The binder covers a largely helical surface of a DinB family protein from an unclassified Micromonospora. Leucine, valine and isoleucine side chains form a nonpolar stretch there, bordered by histidines, arginines and a few aromatic loop residues. The binder is an 80-residue minibinder that meets this surface with two helices and a long, acidic loop.

Target sequence: MDDLTEERFLDRWRPVRGRTFELLGWLTDRELEQCPASRVGHLWRQFRHLGRIECNYASALTSKEIKFGAPEITADGSSKADLLAYLARVDADVLVPAVRAANRTDTVTWPGEDPIPLAAHLERMVQHEVLHQGQLIVAVSLLDFEFPPGWRVAWGLPG

Starting binder sequence: SLKHAAAVEIIKEAVRKFKGQLNNPTIRMALRNFAALLLFGNPDDADDDDDDDPDRNVEYSEEQERAADELLERALREAQ

Co-folded model of the target and the binder:
Amino acid sequence: MDDLTEERFLDRWRPVRGRTFELLGWLTDRELEQCPASRVGHLWRQFRHLGRIECNYASALTSKEIKFGAPEITADGSSKADLLAYLARVDADVLVPAVRAANRTDTVTWPGEDPIPLAAHLERMVQHEVLHQGQLIVAVSLLDFEFPPGWRVAWGLPG
Amino acid sequence: SLKHAAAVEIIKEAVRKFKGQLNNPTIRMALRNFAALLLFGNPDDADDDDDDDPDRNVEYSEEQERAADELLERALREAQ
Repeated sequence: MDDLTEERFLDRWRPVRGRTFELLGWLTDRELEQCPASRVGHLWRQFRHLGRIECNYASALTSKEIKFGAPEITADGSSKADLLAYLARVDADVLVPAVRAANRTDTVTWPGEDPIPLAAHLERMVQHEVLHQGQLIVAVSLLDFEFPPGWRVAWGLPG
Repeated sequence: SLKHAAAVEIIKEAVRKFKGQLNNPTIRMALRNFAALLLFGNPDDADDDDDDDPDRNVEYSEEQERAADELLERALREAQ
């Protein structure tokens, strides 16, 4: 992918993922073990799944077909340290290399759809991260945990 | 269903925690997205503790989004 197109995507992605890193770094291991509801599972699962799905989006840049299955790399465990390291590895070792190798004119095939432009595929990944951040706002609030300062400002949250 | 009724009660609790911020579109979208999660699960996740479904959708369908909107609207009315 040309440098300008890559730069525009990374300028879009990094602030969004940065908010994910801020919350994950803020929560304790004990807090990450809590479940806001049984169907949601432990909070740490949300962070692990962000990395797993990011791997699926990145793999599709090479294969030209999105498949939601085994990620290229998985977390070593469910601790805060494990998940921080995992998300950083996926960004640096999986996502960025795949973006750099892709052609900006490529398409990606999604189930039940005509192929979409590569830029639209990447925007779906960004929107997926934001969707989960919204879910995390509610989950953290239901558990009565505090938000980090950046989240309080970015989302207009109390405290 | 019991699952639906339980989801309404959970969203009512969440609505109460955001009292005074319910006209904030970011908060309302967060609540709606969480309602969808409660009703339909995470469309893009595999849960190690539950059965895998390799045919999971990444996004909620229009029908699922409408159901989440209706659940949120019900919770907003009942939490008043």

All structures and binding effects described here are computed, and none has been measured. Each trial mutates the baseline, meaning the best design so far, and is compared with it. Mutated positions always belong to the binder.

## Trial 1: Q21F/F40Y

Q21, in the loop after the binder's first helix, grazes the target's G156, L157 and P158. F40, on the second helix, only brushes the target's R39. Predicted affinity holds steady, and the starting design remains the baseline.

F21 packs on the target's P158, as the binder's F18 now does, while Y40 finds no lasting partner. Aromatic rings often stack well on proline, but the added contact brings this pair no net benefit.

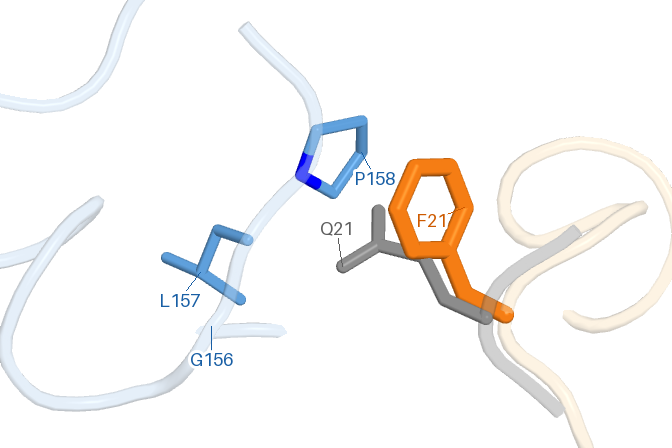
Q21F beside the target's G156, L157 and P158, with the old side chain gray, the new one orange and target residues blue. Only one of the repeated predictions is pictured each time, with dashes for its possible hydrogen bonds; the discussion ignores those that don't recur across predictions.

## Trial 2: E13L/Q21E

E13, on the first helix, rests against the target's L142, and Q21 lies lightly on the target's G156 to P158. Predicted affinity falls, so the pair is dropped.

L13 hardly reaches L142, and the binder's K17 loses its hold on that leucine too. E21 packs on P158. New polar contacts, from binder N24 to the target's G156 backbone and from binder D51 to the target's R52, do not compensate. Looser packing around L142 or a charge beside a nonpolar proline could be responsible.

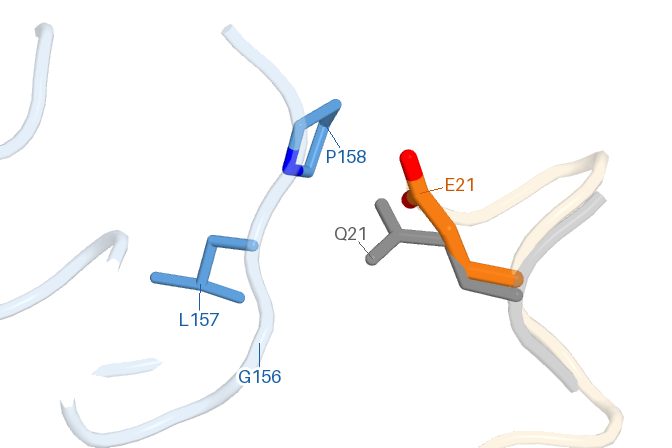
Q21E with the target's G156, L157 and P158.

## Trial 3: E13Y/D49E

E13 again starts out against the target's L142, whereas D49, in the long loop, has no regular partner. The result is a fall in predicted affinity, and the baseline stands.

Y13 still packs on L142 and E49 stays free, so the contacts do not explain the loss. Both pairs that replace E13 have fared worse, hinting that the glutamate matters, perhaps by stabilizing its own helix.

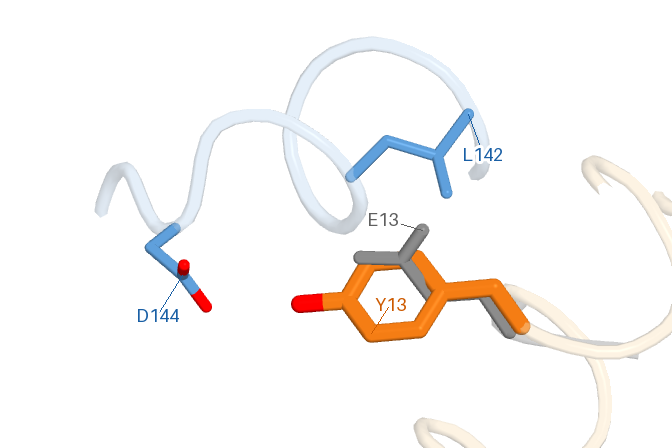
E13Y near the target's L142 and D144.

## Trial 4: D44M/E59F

Both positions are in the long loop. D44 packs on the target's I53 and H128 and hydrogen-bonds to that histidine, while E59 just reaches the target's R124. Predicted affinity rises, and D44M/E59F is carried forward as the new baseline.

M44 settles on the target's H49. F59 lies across the target's R124, Q127, H128 and L131, where a ring can cover the leucine and the nonpolar parts of its polar neighbors. The gain may come from this packing or from shedding charges that are costly to bury. This trial cannot divide the credit.

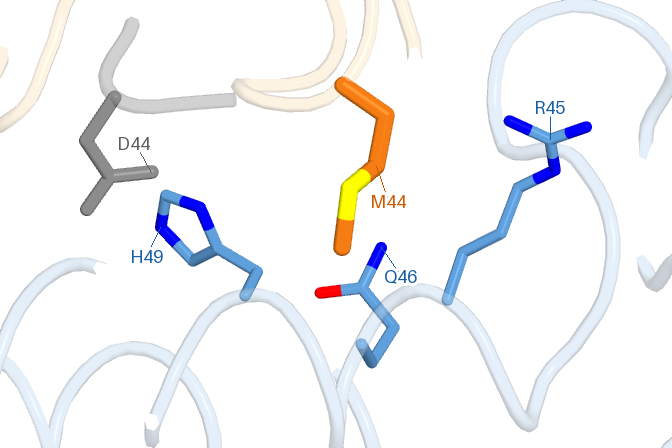
D44M with the target's R45, Q46 and H49, the old binder laid onto the new pose.

## Trial 5: I10F/D48N

I10, on the first helix, skims the target's A37 and L142. In the baseline, loop residue D48 forms salt bridges with the target's R45 and R48. Predicted affinity falls sharply, and neither mutation is kept.

F10 packs on A37, and N48 retains only a glancing contact with the target's R52. The binder's F34 also leaves the target's P36, and its L38 loses a backbone hydrogen bond to the target's R39. The bulky F10 may be nudging the second helix out of place, though its effect is not isolated.

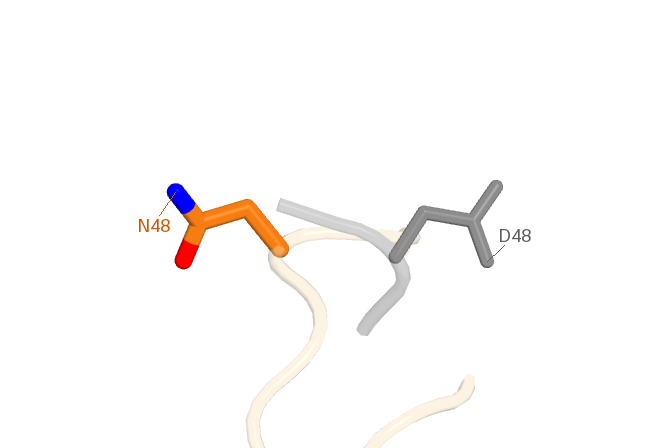
D48N, with the old binder laid onto the new pose and no target residue near enough to draw.

## Trial 6: F18H/F34Q

F18, on the first helix, packs on the target's I137 and S141. F34, on the second, nestles among the target's P36, V40, Q135, V138, A139 and L142. A large fall in predicted affinity follows, leaving the baseline in place.

H18 hydrogen-bonds to S141 but gives up I137, and Q34 keeps only V138. The backbone hydrogen bond from binder N33 to the target's Q135 also disappears. Polar side chains probably make poor substitutes for phenylalanine on such a greasy surface, even when one gains a hydrogen bond.

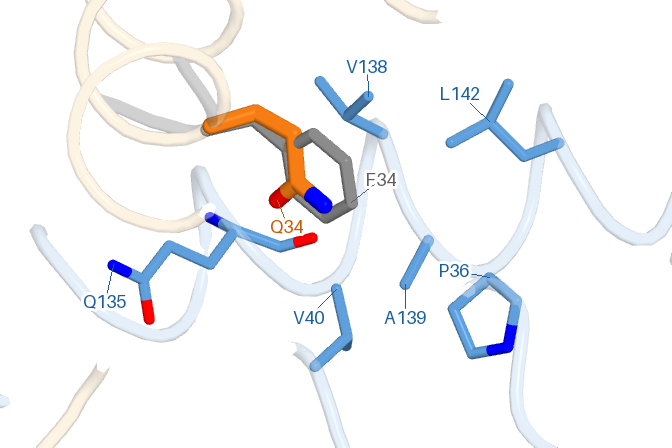
F34Q among the target's P36, V40, Q135, V138, A139 and L142.

## Trial 7: I27F/F34Y

I27, on the second helix, makes faint contact with the target's W155 and L157, and F34 fills the pocket just described. Here predicted affinity falls, and the pair is set aside.

F27 packs on the target's I137, W155 and L157. Y34 keeps most of the pocket but loses the target's P36, and binder L38 again loses its hydrogen bond to the target's R39. The pocket may have little room for a hydroxyl, or the larger F27 may shift the helix.

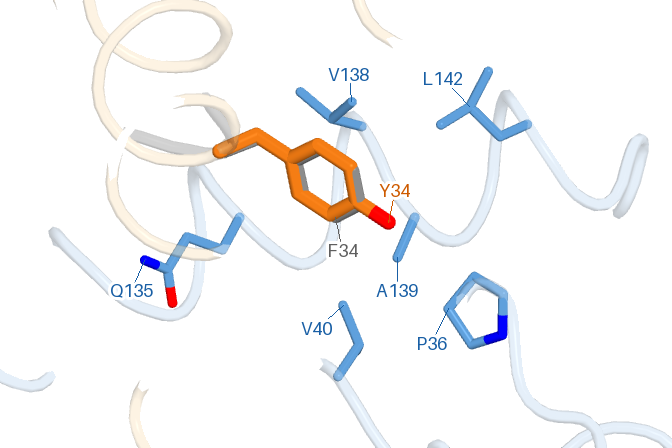
F34Y among the target's P36, V40, Q135, V138, A139 and L142.

## Trial 8: A30T/N42L

A30, on the second helix, sits against the target's G134. N42, early in the long loop, brushes the target's Q46. Predicted affinity falls steeply, so both original residues stay.

T30 touches the target's G134 and I137, and L42 packs on its H49, but the binder's F34 slips off the target's P36. Alanine facing glycine lets two helices approach closely, and a branched threonine may wedge them apart. Losing asparagine could also alter the loop's shape.

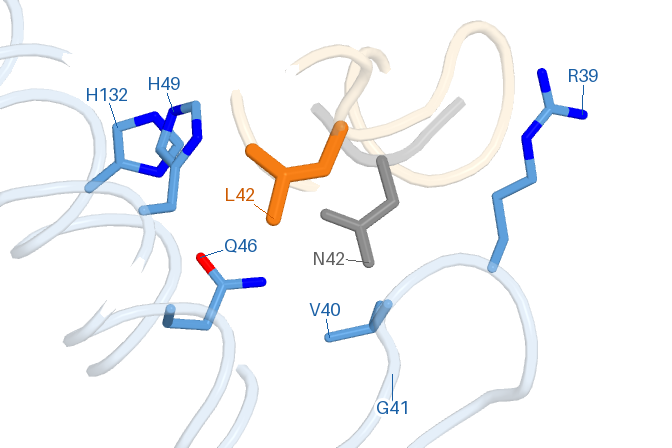
N42L with the target's R39, V40, G41, Q46, H49 and H132.

## Trial 9: K17E/Y60T

K17, on the first helix, packs on the target's S141 and L142 and forms a salt bridge with its D144. Loop residue Y60 covers the target's L131 and hydrogen-bonds to its Q135. The mutant shows a large fall in predicted affinity and is discarded.

E17 puts a negative charge next to D144, and T60 makes no stable contact. The neighboring binder residues loosen too: V58 leaves the target's F68, and F59 leaves its H128 and L131. Charge repulsion and a lost aromatic anchor plausibly both contribute.

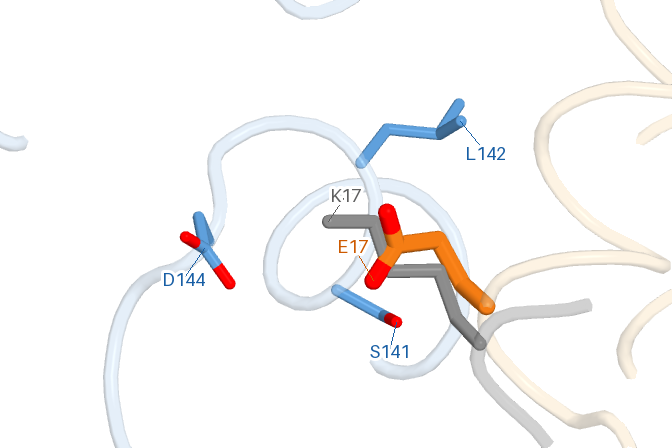
K17E beside the target's S141, L142 and D144.

## Trial 10: N24Y/D48L

N24, in the loop between the first two helices, grazes the target's W155 and G156. D48 pairs with the target's R45 and R48. Predicted affinity falls, and the baseline is retained.

Y24 only skims G156, and L48 has no steady partner. Both new side chains seem to add nonpolar surface without burying it, although either could be behind the decline.

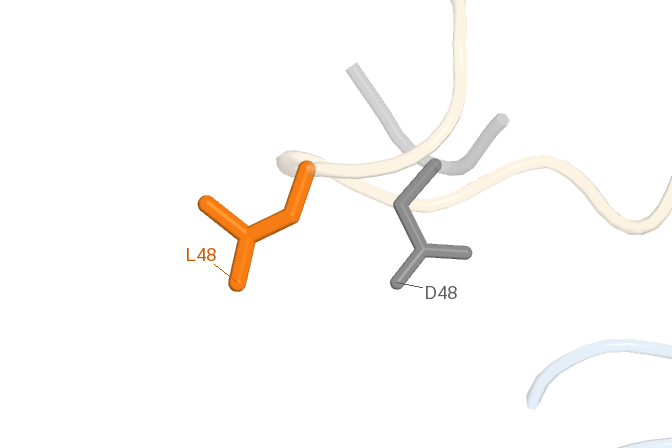
D48L, with the old binder laid onto the new pose and no target residue within drawing range.

## Trial 11: A30P/V58I

A30 faces the target's G134, while V58, in the long loop, packs on the target's I53, F68 and H128. With these mutations predicted affinity falls, and neither is adopted.

P30 still touches G134, and I58 adds the target's Y57 to the valine's contacts, so lost packing is not the explanation. Proline lacks the backbone hydrogen that a helix needs and may distort this one. Isoleucine could also crowd its site.

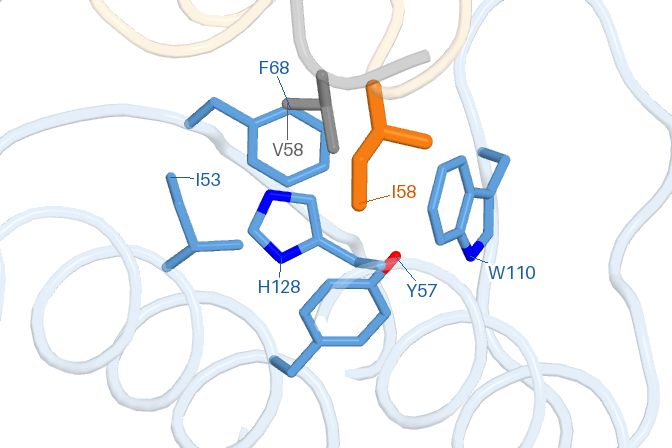
V58I with the target's I53, Y57, F68, W110 and H128.

## Trial 12: D48R/D51Q

D48 forms salt bridges with the target's R45 and R48. Further along the loop, D51 pairs with the target's R52 and packs on its G69. Predicted affinity is essentially unchanged, and the baseline stays.

Neither new side chain holds on to the target. Since even a charge reversal is tolerated, these salt bridges probably contribute little, as is common for exposed pairs on flexible loops. That casts suspicion on I10F in trial 5, and on N24Y or the leucine itself in trial 10.

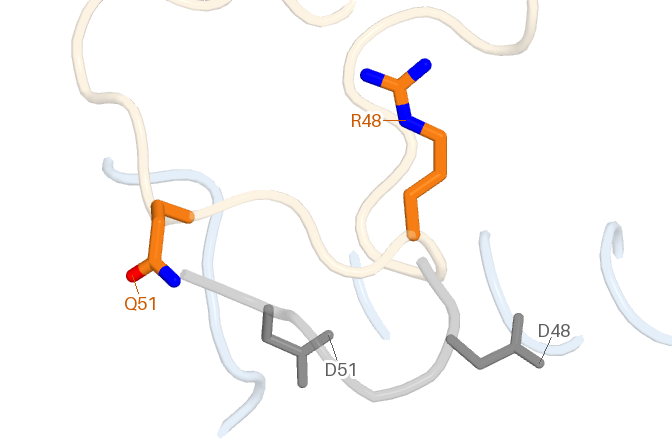
D48R and D51Q, with the old binder laid onto the new pose and no target residue close enough to show.

## Trial 13: N24Q/D51E

N24 lies at the fringe of the target's W155 and G156, and D51 meets the target's R52 and G69. Each mutation lengthens a side chain while keeping its chemistry. Predicted affinity stays level, so nothing is carried forward.

Q24 makes the same faint contacts as before, and E51 merely brushes the target's R52, G69 and A70. Again the salt bridge at position 51 appears dispensable.

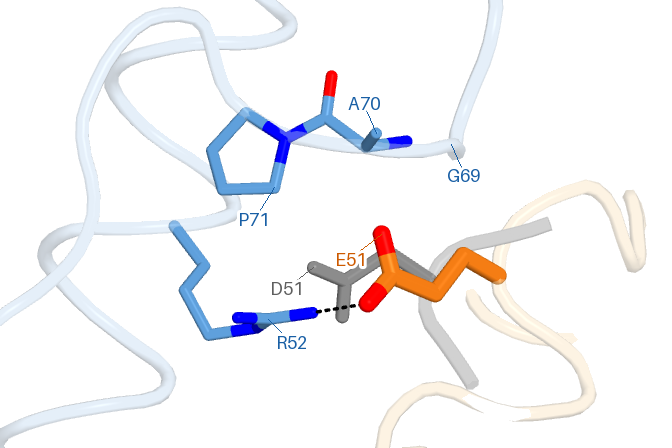
D51E near the target's R52, G69, A70 and P71.

## Trial 14: A14L/I27T

A14, on the first helix, packs on the target's L142, and I27 lightly touches the target's W155 and L157. Predicted affinity falls a long way, and the pair is rejected.

The complex has no reliable modelled arrangement, so new contacts cannot be read. Leucine may be too large for the space against L142, or threonine may weaken the binder's second helix.

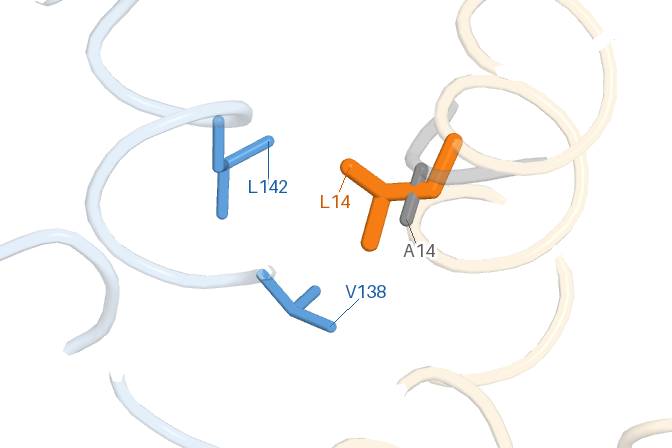
A14L beside the target's V138 and L142.

## Trial 15: M44D/F59M

M44 rests on the target's H49, and F59 spans the target's R124, Q127, H128 and L131. The first mutation restores the starting aspartate. There is no clear change in predicted affinity, and the baseline keeps M44 and F59.

D44 packs on H49 and hydrogen-bonds to it, while M59 barely reaches R124. This tempers the reading of trial 4, because the ring's broad packing is evidently not essential. The variant differs from the starting design only by E59M, which suggests that replacing the glutamate with a nonpolar residue matters more than the ring itself.

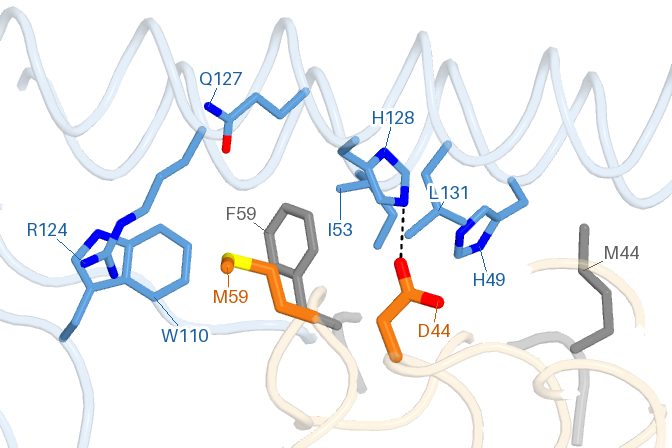
M44D and F59M with the target's H49, I53, W110, R124, Q127, H128 and L131.

## Trial 16: Q21Y/V58A

In the baseline, Q21 packs on the target's P158, and V58 on the target's I53, F68 and H128. Predicted affinity rises, making this the new baseline, with D44M/E59F retained.

Y21 lies on P158, and A58 now sits against the target's Y57 and F68. The binder's N33 gains packing on the target's L131, while D48 loses its salt bridge to the target's R45. A smaller residue at 58 may let the loop settle better, consistent with the decline of the pair containing isoleucine. Tyrosine may help too, although the pair with phenylalanine at 21 gave no gain. Neither mutation is tested alone.

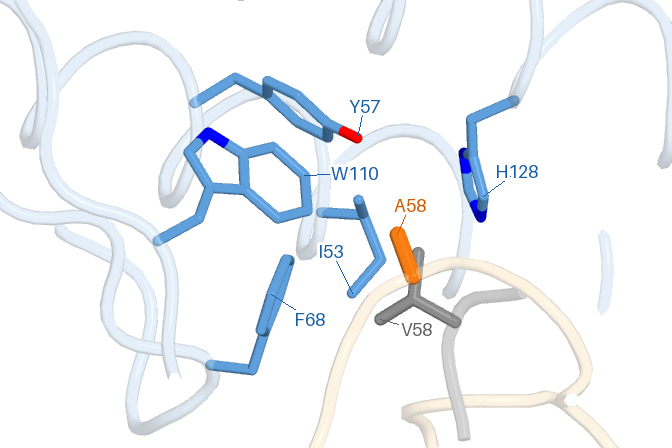
V58A with the target's I53, Y57, F68, W110 and H128.

## Trial 17: A14F/K17L

A14 and K17 both pack on the target's L142, and K17 also contacts the target's S141 and forms a salt bridge with its D144. Predicted affinity falls heavily, and the baseline is kept.

No dependable pose emerges. Both pairs that enlarge A14 have ended this way, suggesting a tight space, and the loss of lysine's charge may add to the damage.

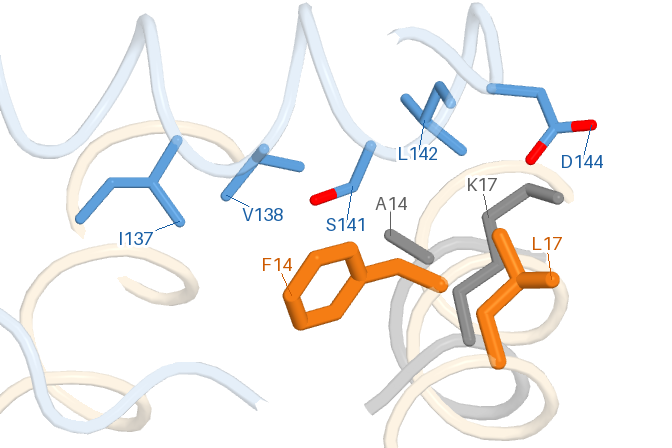
A14F and K17L with the target's I137, V138, S141, L142 and D144.

## What this target wants

The best design is that of trial 16, carrying Q21Y/D44M/V58A/E59F. Its predicted affinity is far higher than the starting design's, and its interface is modelled with confidence.

Final binder sequence: SLKHAAAVEIIKEAVRKFKGYLNNPTIRMALRNFAALLLFGNPMDADDDDDDDPDRNAFYSEEQERAADELLERALREAQ

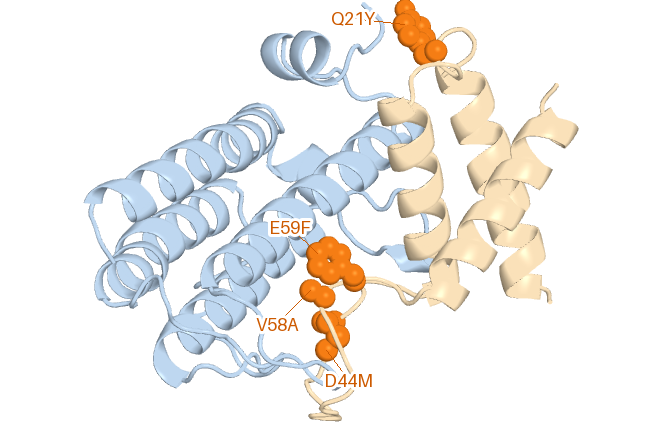
The final complex, with the target pale blue, the binder pale orange and side chains that differ from the start shown as orange spheres.

Because mutations came in pairs, preferences at single positions are inferences. The predictions favor a nonpolar center, with binder F34 in the pocket around the target's V40, V138 and L142, and binder F18 on the target's I137, V138 and S141. They favor alanine at binder positions 14 and 30, close against the target's L142 and G134. At the edge, they favor keeping E13, along with a positive K17 opposite the target's D144.

In the binder's loops, the predictions favor Y60 on the target's L131 and Q135, a nonpolar residue at 59, and a small residue at 58 together with tyrosine at 21. Position 44, whose methionine ends up on the target's F68, appears more tolerant, and the salt bridges from 48 and 51 seem optional.

The changes to avoid, by these predictions, are polar replacements for the central phenylalanines, extra bulk at 10, 14 or 30, proline in the second helix, and a negative charge facing the target's D144. An added contact alone is no sign of higher predicted affinity.